# Designing a nanobody against a Brevibacillus laterosporus transcriptional regulator

Target sequence: MFVCCSYIIRTNVPELEVHMRKLSPRKLQVFKEIKTYTDEMRYSPTVRELCNLTGIKSTSTMHRHLDDLRKMGVLTWDEGRPRTLTISEGWEKYVV

Starting nanobody, numbered sequentially along the chain: EVQLVESGGGLVQAGGSLRLSCVASGIDVRLHAIAWYRQPPGNERDWVATILERNTNYADSVKGRFTVSRDNAKNTLYLQMNSLEPEDTATYYCWDFDSDIWGQGTLVTVSS

Modelled complex:
């Protein structure tokens, strides 16, 4: 068994069809911190915790990045409820 | 060459329903993050909804009224719009994130 796009699994095909756009470095950093935190802790980080983990000092800036990830289809959450950030299926092609 | 072609726009009464289509060529809609945007007259384009794999996300202003779906055999996306309001009047575009290609748009006018 292999985990798609994981460092343990070397198989990925991001260049197979068209030149695909990737996450910007800052959005990639935010996305990876969410994934790593959730994988390790088994619950989602808060926005404040993400700010600490990424070094992004402004929660408004963090919300902007989270909104962009949501508009891209890789992230969702329940407004006003903490720890509901959820990584959506299909994220792997944008992280490679 | 990637192309996106929207259709299905028109004039509809408030409270009505309309289904828009976005036919894609040059990409496989199963593999791409594809979004609907709209541009109200005289305003900027606003995000409406995105589909990626089985996941759909919606702007707060359309949640519960709009539904995105995909017909893989026709390489087509749909936007089902219910309970339309005059504020939904806009040109609706589909957009492929991967290629950064927009369709030409289809006009929806919701009369009061």
């Amino acid at each position: 068994m292999f985990v798609c796009c994981s460092y343990i699994i070397r198989t990925n095909v991001p260049e197979l069809e068209v030149h695909m756009r990737k996450l910007s470095p800052r959005k990639l950093q935010v996305f990876k911190e969410i994934k790593t935190y959730t994988d390790e802790m088994r619950y989602s980080p808060t926005v404040r915790e993400l700010c600490n983990l990424t070094g992004i000092k402004s929660t408004s800036t963090m919300h902007r990045h989270l909104d962009d990830l949501r508009k891209m289809g890789v992230l969702t959450w329940d407004e006003g409820r903490p720890r509901t950030l959820t990584i959506s299926e299909g994220w792997e092609k944008y992280v490679v | 060459e990637v192309q996106l072609v929207e259709s299905g726009g028109g004039l509809v009464q408030a409270g009505g329903s309309l289904r828009l289509s976005c036919v894609a060529s040059g990409i496989d809609v199963r593999l791409h993050a594809i979004a609907w945007y709209r541009q109200p007259p005289g305003n900027e384009r606003d995000w409406v909804a995105t589909i990626l794999e089985r996941n759909t996300n919606y702007a707060d202003s359309v949640k519960g009224r709009f539904t995105v779906s995909r017909d893989n055999a026709k390489n087509t996306l749909y936007l089902q719009m219910n309970s339309l309001e005059p504020e939904d009047t806009a040109t609706y575009y589909c957009w492929d994130f991967d290629s950064d290609i927009w369709g030409q748009g289809t006009l929806v006018t919701v009369s009061s």

None of these binders was made or assayed, so every structure and outcome is a prediction.

## Design 1: A33I/T50S

The starting nanobody was the first template, the best design so far against which a new one was compared. Its Ala33, in CDR1, packed on target Tyr94 and made a backbone hydrogen bond to it. Thr50, in CDR2, lay against target Lys71 and hydrogen-bonded to its backbone.

The design ranked worse and had no reliable pose. Isoleucine may have crowded Tyr94, or serine may have missed threonine's methyl group.

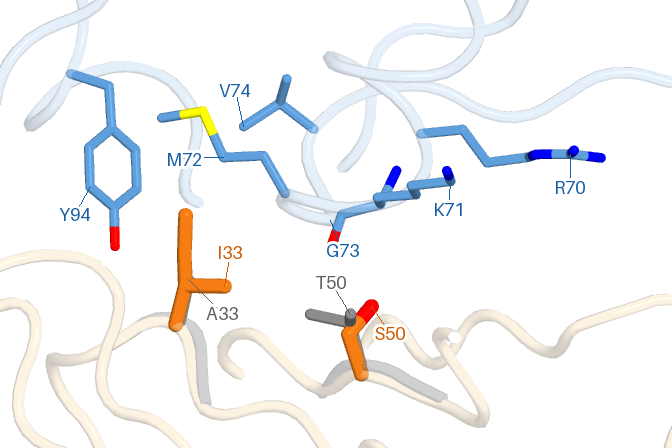
A33I/T50S near target Lys71 and Tyr94, with old side chains gray, new ones orange and target residues blue. Throughout, dashed lines are the polar contacts of just the one model drawn; some don't hold up in repeat predictions, and the text doesn't count them.

## Design 2: T50E/L52Q

Thr50 held the target's Lys71 backbone, while Leu52, also in CDR2, rested on target Gly73, Gly90 and Tyr94.

This was a poorer predicted binder, with no dependable placement. Glycines leave a shallow surface that probably suits leucine better than a polar amide, although glutamate could also have been responsible.

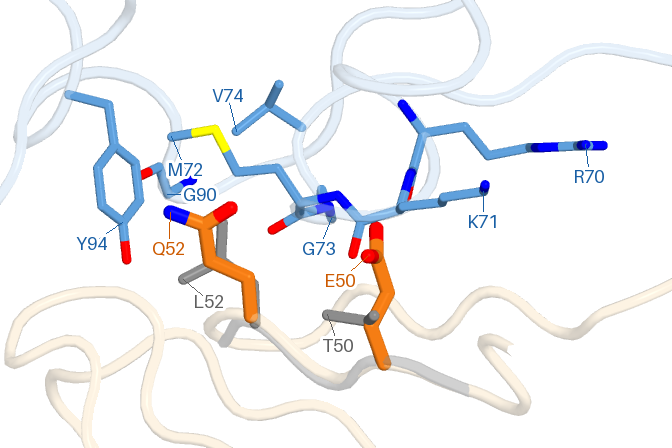
T50E/L52Q beside target Lys71, Gly73, Gly90 and Tyr94.

## Design 3: L31P/F97Y

Leu31 in CDR1 made a backbone hydrogen bond to target Lys93. Phe97 in CDR3 packed against target Arg21, Met72 and Tyr94.

The pair ranked better and became the template. Tyr97 kept the ring's packing and added a hydrogen bond to the target's Lys22 backbone, while Pro31 only grazed Lys93 and Tyr94. The added hydroxyl is a plausible explanation, though neither replacement was tried alone.

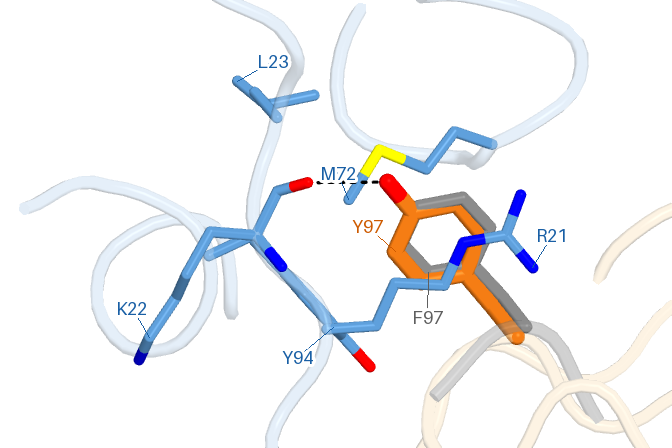
F97Y among target Arg21, Lys22, Met72 and Tyr94.

## Design 4: L52Q/N57F/D98E

Leu52 covered the target's glycine patch, now including Val74. Asn57 in CDR2 hydrogen-bonded to the backbone of target Arg70 and Leu75. Asp98 in CDR3 formed a salt bridge with target Lys93 and a hydrogen bond with Tyr94.

The result ranked far worse, and its pose was uncertain. Phenylalanine cannot reproduce asparagine's side-chain hydrogen bonds, one possible cause among the three replacements.

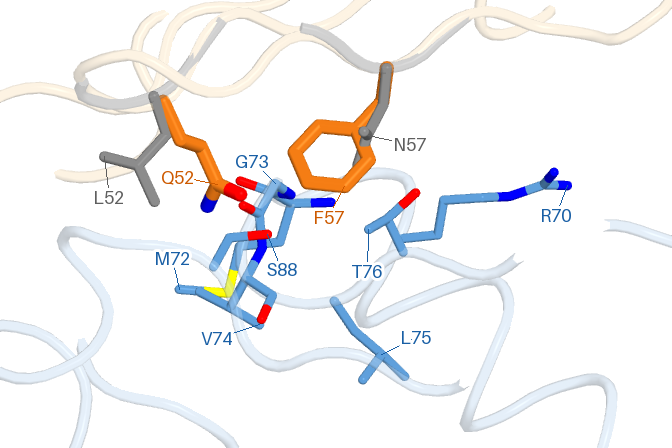
L52Q/N57F near target Arg70, Gly73, Val74 and Leu75.

## Design 5: T50L/R54S

Thr50 bonded to the backbone of target Lys71, and Arg54 in CDR2 formed a salt bridge with target Glu89.

A far poorer predicted binder resulted, without a credible pose. Leucine lacks a hydroxyl and serine lacks a charge, so both polar links were probably forfeited.

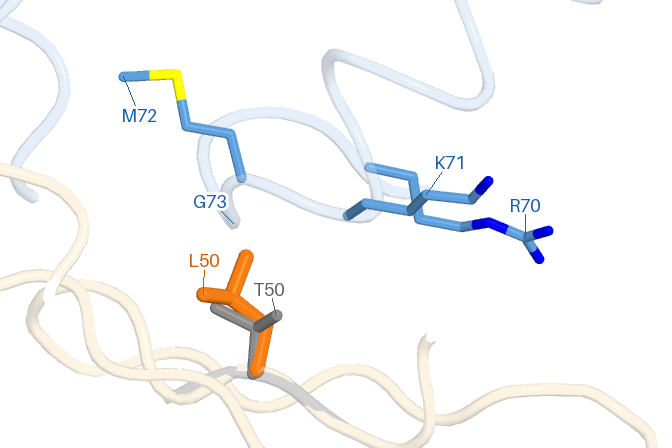
T50L beside target Arg70, Lys71 and Met72.

## Design 6: L52I/Y97H/D98N

Leu52 lay over target Gly73 and Gly90, Tyr97 sat among target Arg21, Met72 and Tyr94, and Asp98 paired with target Lys93.

Despite their conservative look, these replacements ranked far worse and left the complex unresolved. Histidine's smaller, more polar ring may have filled the site poorly, and isoleucine branches closer to the backbone than leucine.

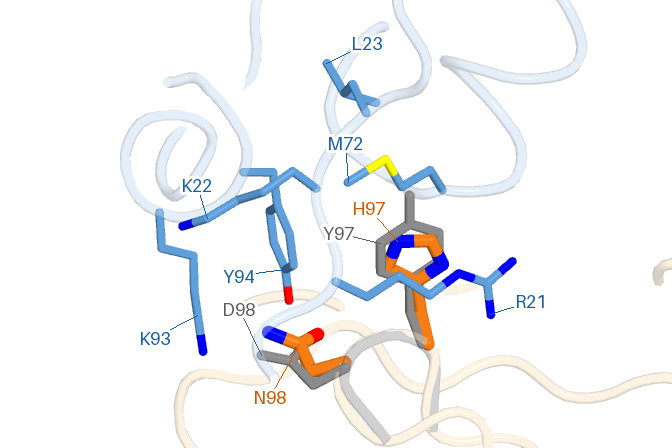
Y97H/D98N near target Arg21, Met72, Lys93 and Tyr94.

## Design 7: T50Y/N55H

Thr50 packed on target Lys71. Asn55 in CDR2 hydrogen-bonded to target Ser88 and the Glu89 backbone.

The design ranked far worse, and no convincing pose emerged. Both new rings can form hydrogen bonds, but they were probably too bulky for partners so close.

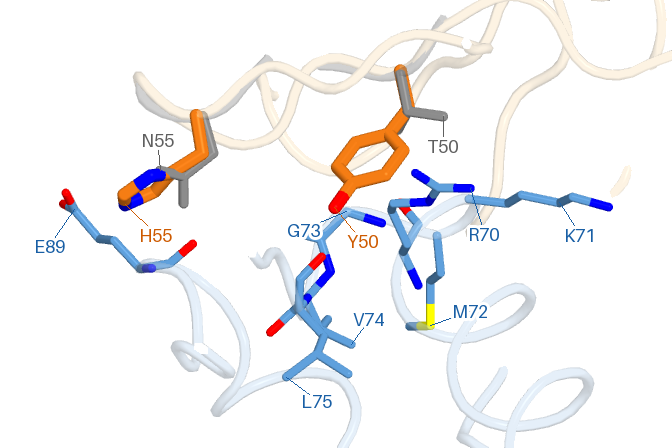
T50Y/N55H near target Lys71, Gly73 and Glu89.

## Design 8: H32Y/N57V

His32 in CDR1 only brushed target Lys93 and Tyr94, whereas Asn57 bonded to the target backbone at Arg70 and Leu75.

This pair made a far poorer predicted binder that could not be placed reliably. Valine has no polar group to offer that backbone, although the larger ring at 32 may also have interfered.

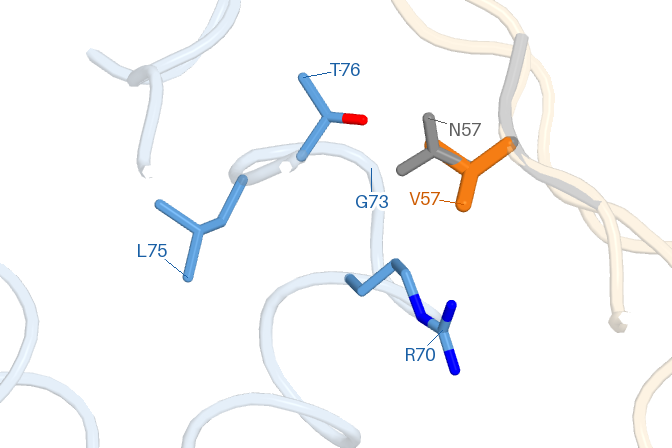
N57V beside target Arg70, Leu75 and Thr76.

## Design 9: P31L/E53R/Y97F

Pro31 made little contact, and Tyr97 reached the backbone of target Lys22. Glu53 in CDR2 packed against target Glu89 despite their like charges.

The combination ranked far worse, with no trustworthy pose. It amounted to the starting nanobody plus E53R, so offering Glu89 an opposite charge did not make up for undoing the earlier gain.

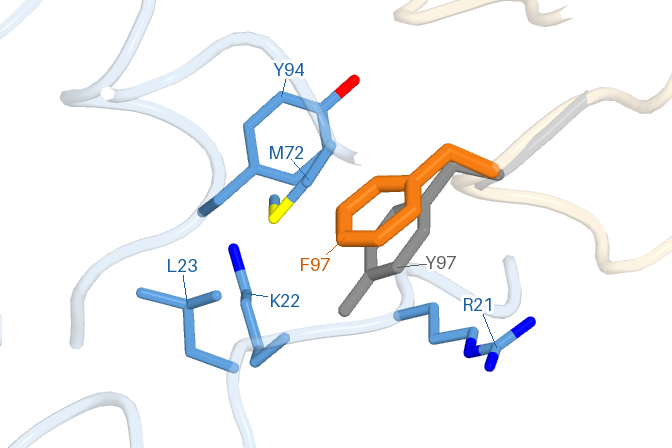
Y97F among target Arg21, Lys22, Met72 and Tyr94.

## Design 10: H32Y/L52F

His32 sat at the edge of the interface, and Leu52 fitted against target Gly73, Val74, Gly90 and Tyr94.

Predicted binding was far poorer, and the pose was doubtful. Phenylalanine remains hydrophobic, but its rigid ring may not fit leucine's space. Tyr32 could also have contributed.

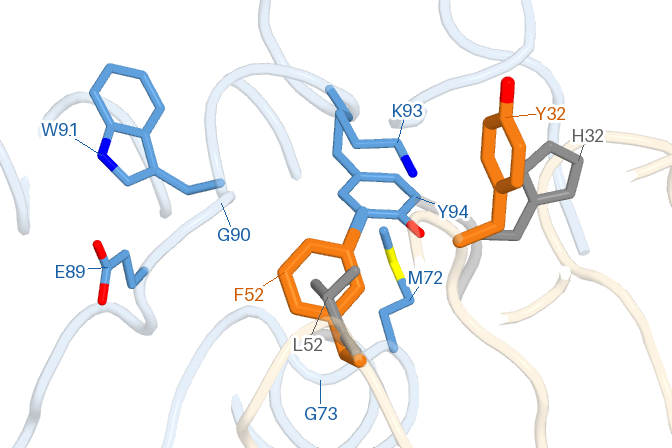
H32Y/L52F near target Gly73, Gly90, Lys93 and Tyr94.

## Design 11: L52F/Y58L/D100E

Leu52 occupied the same patch, Tyr58 in CDR2 scarcely met target Arg70, and Asp100 in CDR3 formed a salt bridge with target Arg21.

This design ranked far worse and lacked a settled pose. Glutamate preserved the charge at 100, so suspicion fell mainly on Phe52, shared with the previous design.

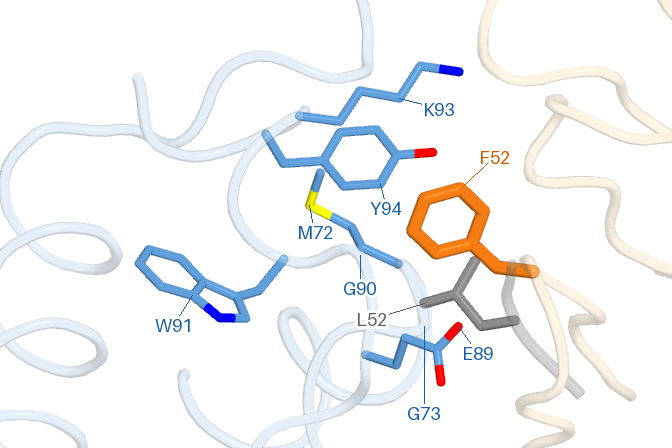
L52F beside target Gly73, Gly90 and Tyr94.

## Design 12: L52V/Y97Q

Binder Leu52 and Tyr97 both packed on target Tyr94, with Tyr97 also contacting Arg21 and Met72.

The outcome was a far poorer predicted binder with no clear placement. Valine is shorter than leucine and glutamine has no ring, so both probably gave up useful packing.

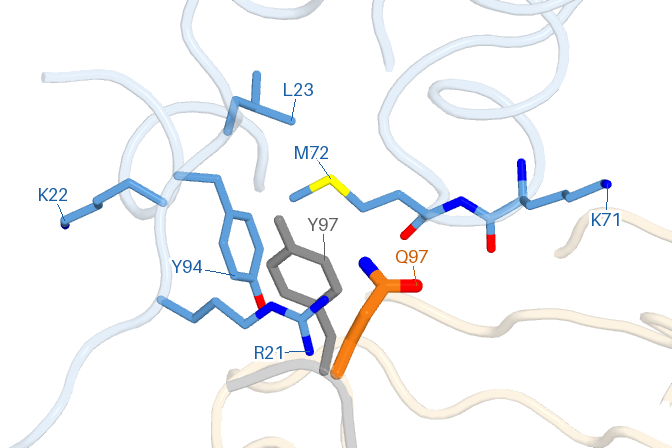
Y97Q among target Arg21, Met72 and Tyr94.

## Design 13: T50K/N55Y

Thr50 and Asn55 tied CDR2 to the target at Lys71, Ser88 and Glu89.

The design ranked far worse, and the nanobody was modelled in a different pose. Lys50 formed a salt bridge with target Glu33 and bonded to the Leu53 backbone. Tyr55 hydrogen-bonded to Glu33 and packed on target Thr36, Tyr37, Met41 and Leu53. The larger side chains probably did not fit the original site, and their new contacts did not compensate.

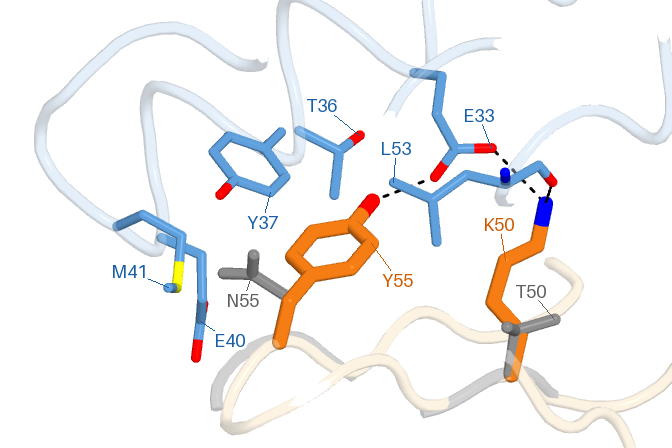
T50K/N55Y near target Glu33, Tyr37, Met41 and Leu53.

## Design 14: A33S/D98I

Ala33 rested against target Tyr94. Asp98 hydrogen-bonded to that tyrosine and paired with target Lys93.

This was a better predicted binder and became the template. Ser33 retained alanine's contacts and added a hydrogen bond to the target's Met72 backbone. Ile98 packed on target Met20, Lys93 and Tyr94, and binder Pro31 gained a backbone hydrogen bond to Tyr94. The salt bridge was therefore dispensable here. Nonpolar packing, serine's small hydroxyl or both may have outweighed it.

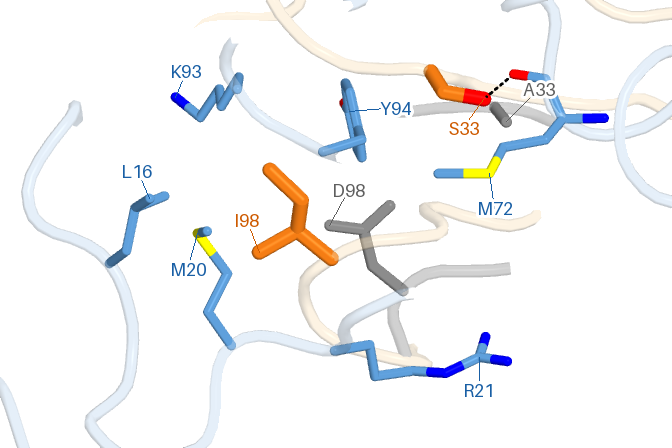
A33S/D98I near target Met20, Met72, Lys93 and Tyr94.

## Design 15: I27W/L52I

Ile27 in CDR1 made only glancing contact with target Val13, while Leu52 packed on target Gly73, Gly90 and Tyr94.

The pair ranked far worse and gave no reliable complex. Isoleucine matches leucine in size, so branching may matter at 52, though the bulky tryptophan could have disturbed CDR1.

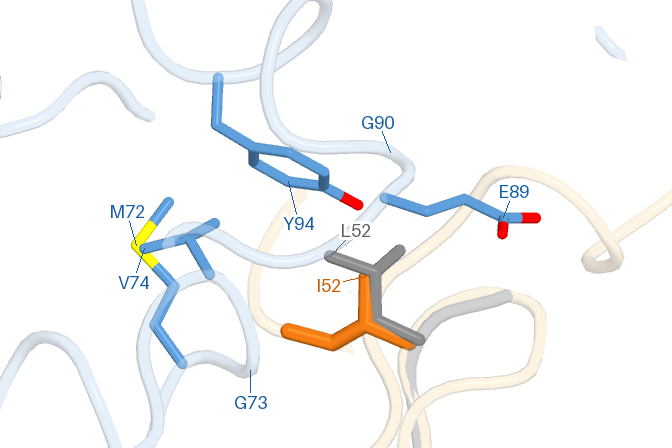
L52I beside target Gly73, Gly90 and Tyr94.

## Design 16: G26R/P31I/Y97W

Gly26 in CDR1 lay just within reach of target Val13, and Pro31 made a backbone hydrogen bond to target Tyr94. Tyr97 packed on target Arg21, Met72 and Tyr94.

The design ranked better and took over as the template. Trp97 kept those partners and extended to target Lys22 and Leu23. Arg26 found no steady partner, and Ile31 only skimmed Lys93 and Tyr94. In CDR2, Glu53 gained packing on target Gly90, and Arg54 gained packing and a backbone hydrogen bond with Glu89. The broader ring probably filled its site more fully, but its effect was not isolated.

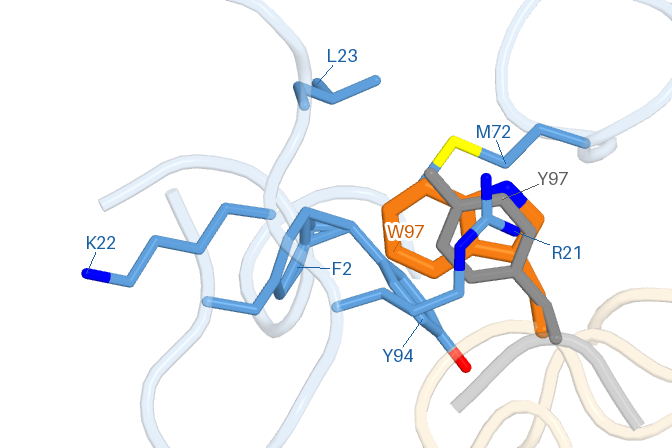
Y97W among target Arg21, Lys22, Leu23, Met72 and Tyr94.

## Design 17: E53D/D100S

Glu53 packed on target Glu89 and Gly90, and Asp100 lay against target Arg21.

Shortening both gave a far poorer predicted binder, with a shifted pose. Asp53 lost the packing but stayed near Glu89's like charge, and Ser100 merely brushed target Lys22. Binder Arg54 lost its hold on Glu89, and Asn55 lost a hydrogen bond to target Gly73. New contacts from binder Ile31, Trp47 and Asn57 apparently could not offset these losses.

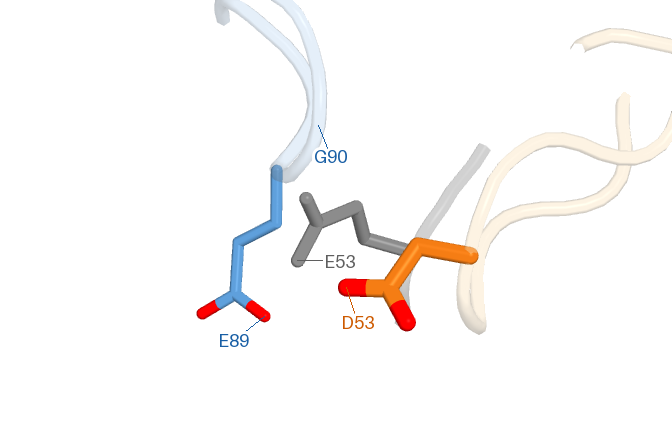
E53D beside target Glu89 and Gly90.

## Design 18: E53R/N57D/Y58L

Glu53 adjoined target Glu89, Asn57 bonded to the backbone of target Arg70 and Leu75, and Tyr58 hardly contacted Arg70.

These replacements ranked far worse, leaving the pose undetermined. Aspartate resembles asparagine in shape but cannot donate side-chain hydrogen bonds, which may have mattered. Again, arginine at 53 brought no rescue.

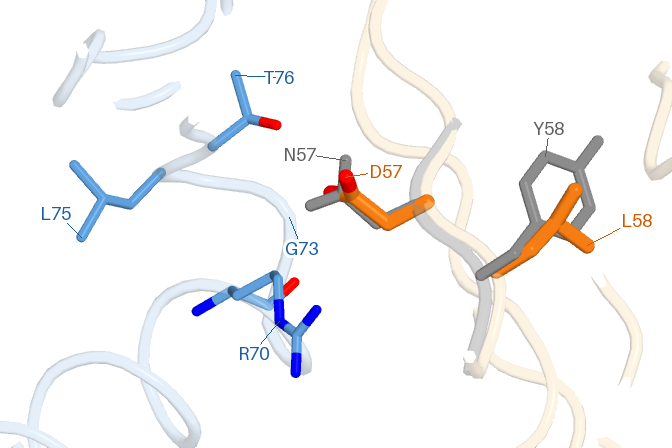
N57D/Y58L near target Arg70, Leu75 and Thr76.

## Design 19: L52S/W95Y/W97Y

Leu52 covered the target's glycine patch. Trp95 and Trp97 in CDR3 both packed on target Arg21, with Trp97 also spanning Lys22, Leu23, Met72 and Tyr94.

A far poorer predicted binder emerged, with no convincing pose. Tyrosine had served at 97 before, so the loss of leucine's packing or the smaller ring at 95 seemed the likelier cause.

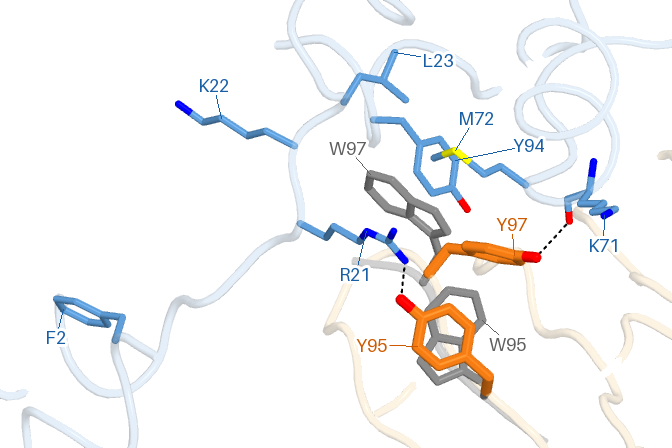
W95Y/W97Y near target Arg21, Leu23, Met72 and Tyr94.

## What the predictions favor

Design 16 was the best overall. It carried G26R/L31I/A33S/F97W/D98I relative to the start, ranked far better than that nanobody and had a confidently modelled interface.

Final sequence: EVQLVESGGGLVQAGGSLRLSCVASRIDVRIHSIAWYRQPPGNERDWVATILERNTNYADSVKGRFTVSRDNAKNTLYLQMNSLEPEDTATYYCWDWISDIWGQGTLVTVSS

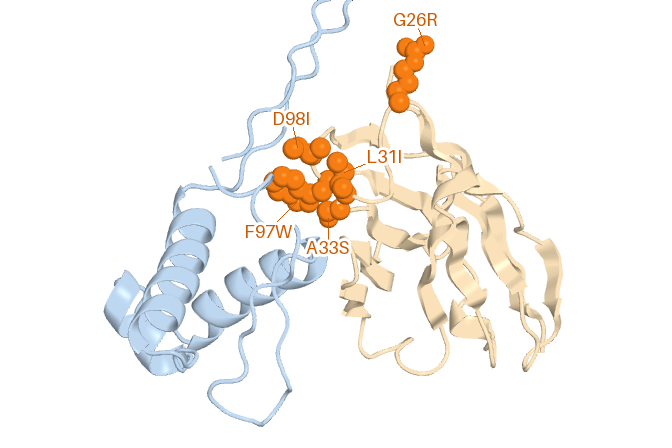
The final complex, with the target pale blue, the binder pale orange and side chains that differ from the start as orange spheres.

The predictions favor a large aromatic side chain at binder position 97, against target Arg21, Leu23, Met72 and Tyr94. Nearby, they favor nonpolar Ile98 against target Met20 and Tyr94, and a small hydrogen-bonding Ser33 toward the Met72 backbone. Binder Trp95 and Asp100 complete the packing around target Arg21.

In CDR2, they favor keeping Leu52 on target Gly73, Val74, Gly90 and Tyr94. Compact polar Thr50, Asn55 and Asn57 suit the target's exposed backbone, and Glu53 and Arg54 pack on target Glu89. Every design that altered CDR2 ranked worse, although replacements always came in groups and individual blame remains uncertain. The changes to avoid appear to be added bulk at 50 or 55, reshaping 52, removing the amide at 57, a smaller polar residue at 97, and reversing the charge at 53 simply because the target's Glu89 is near.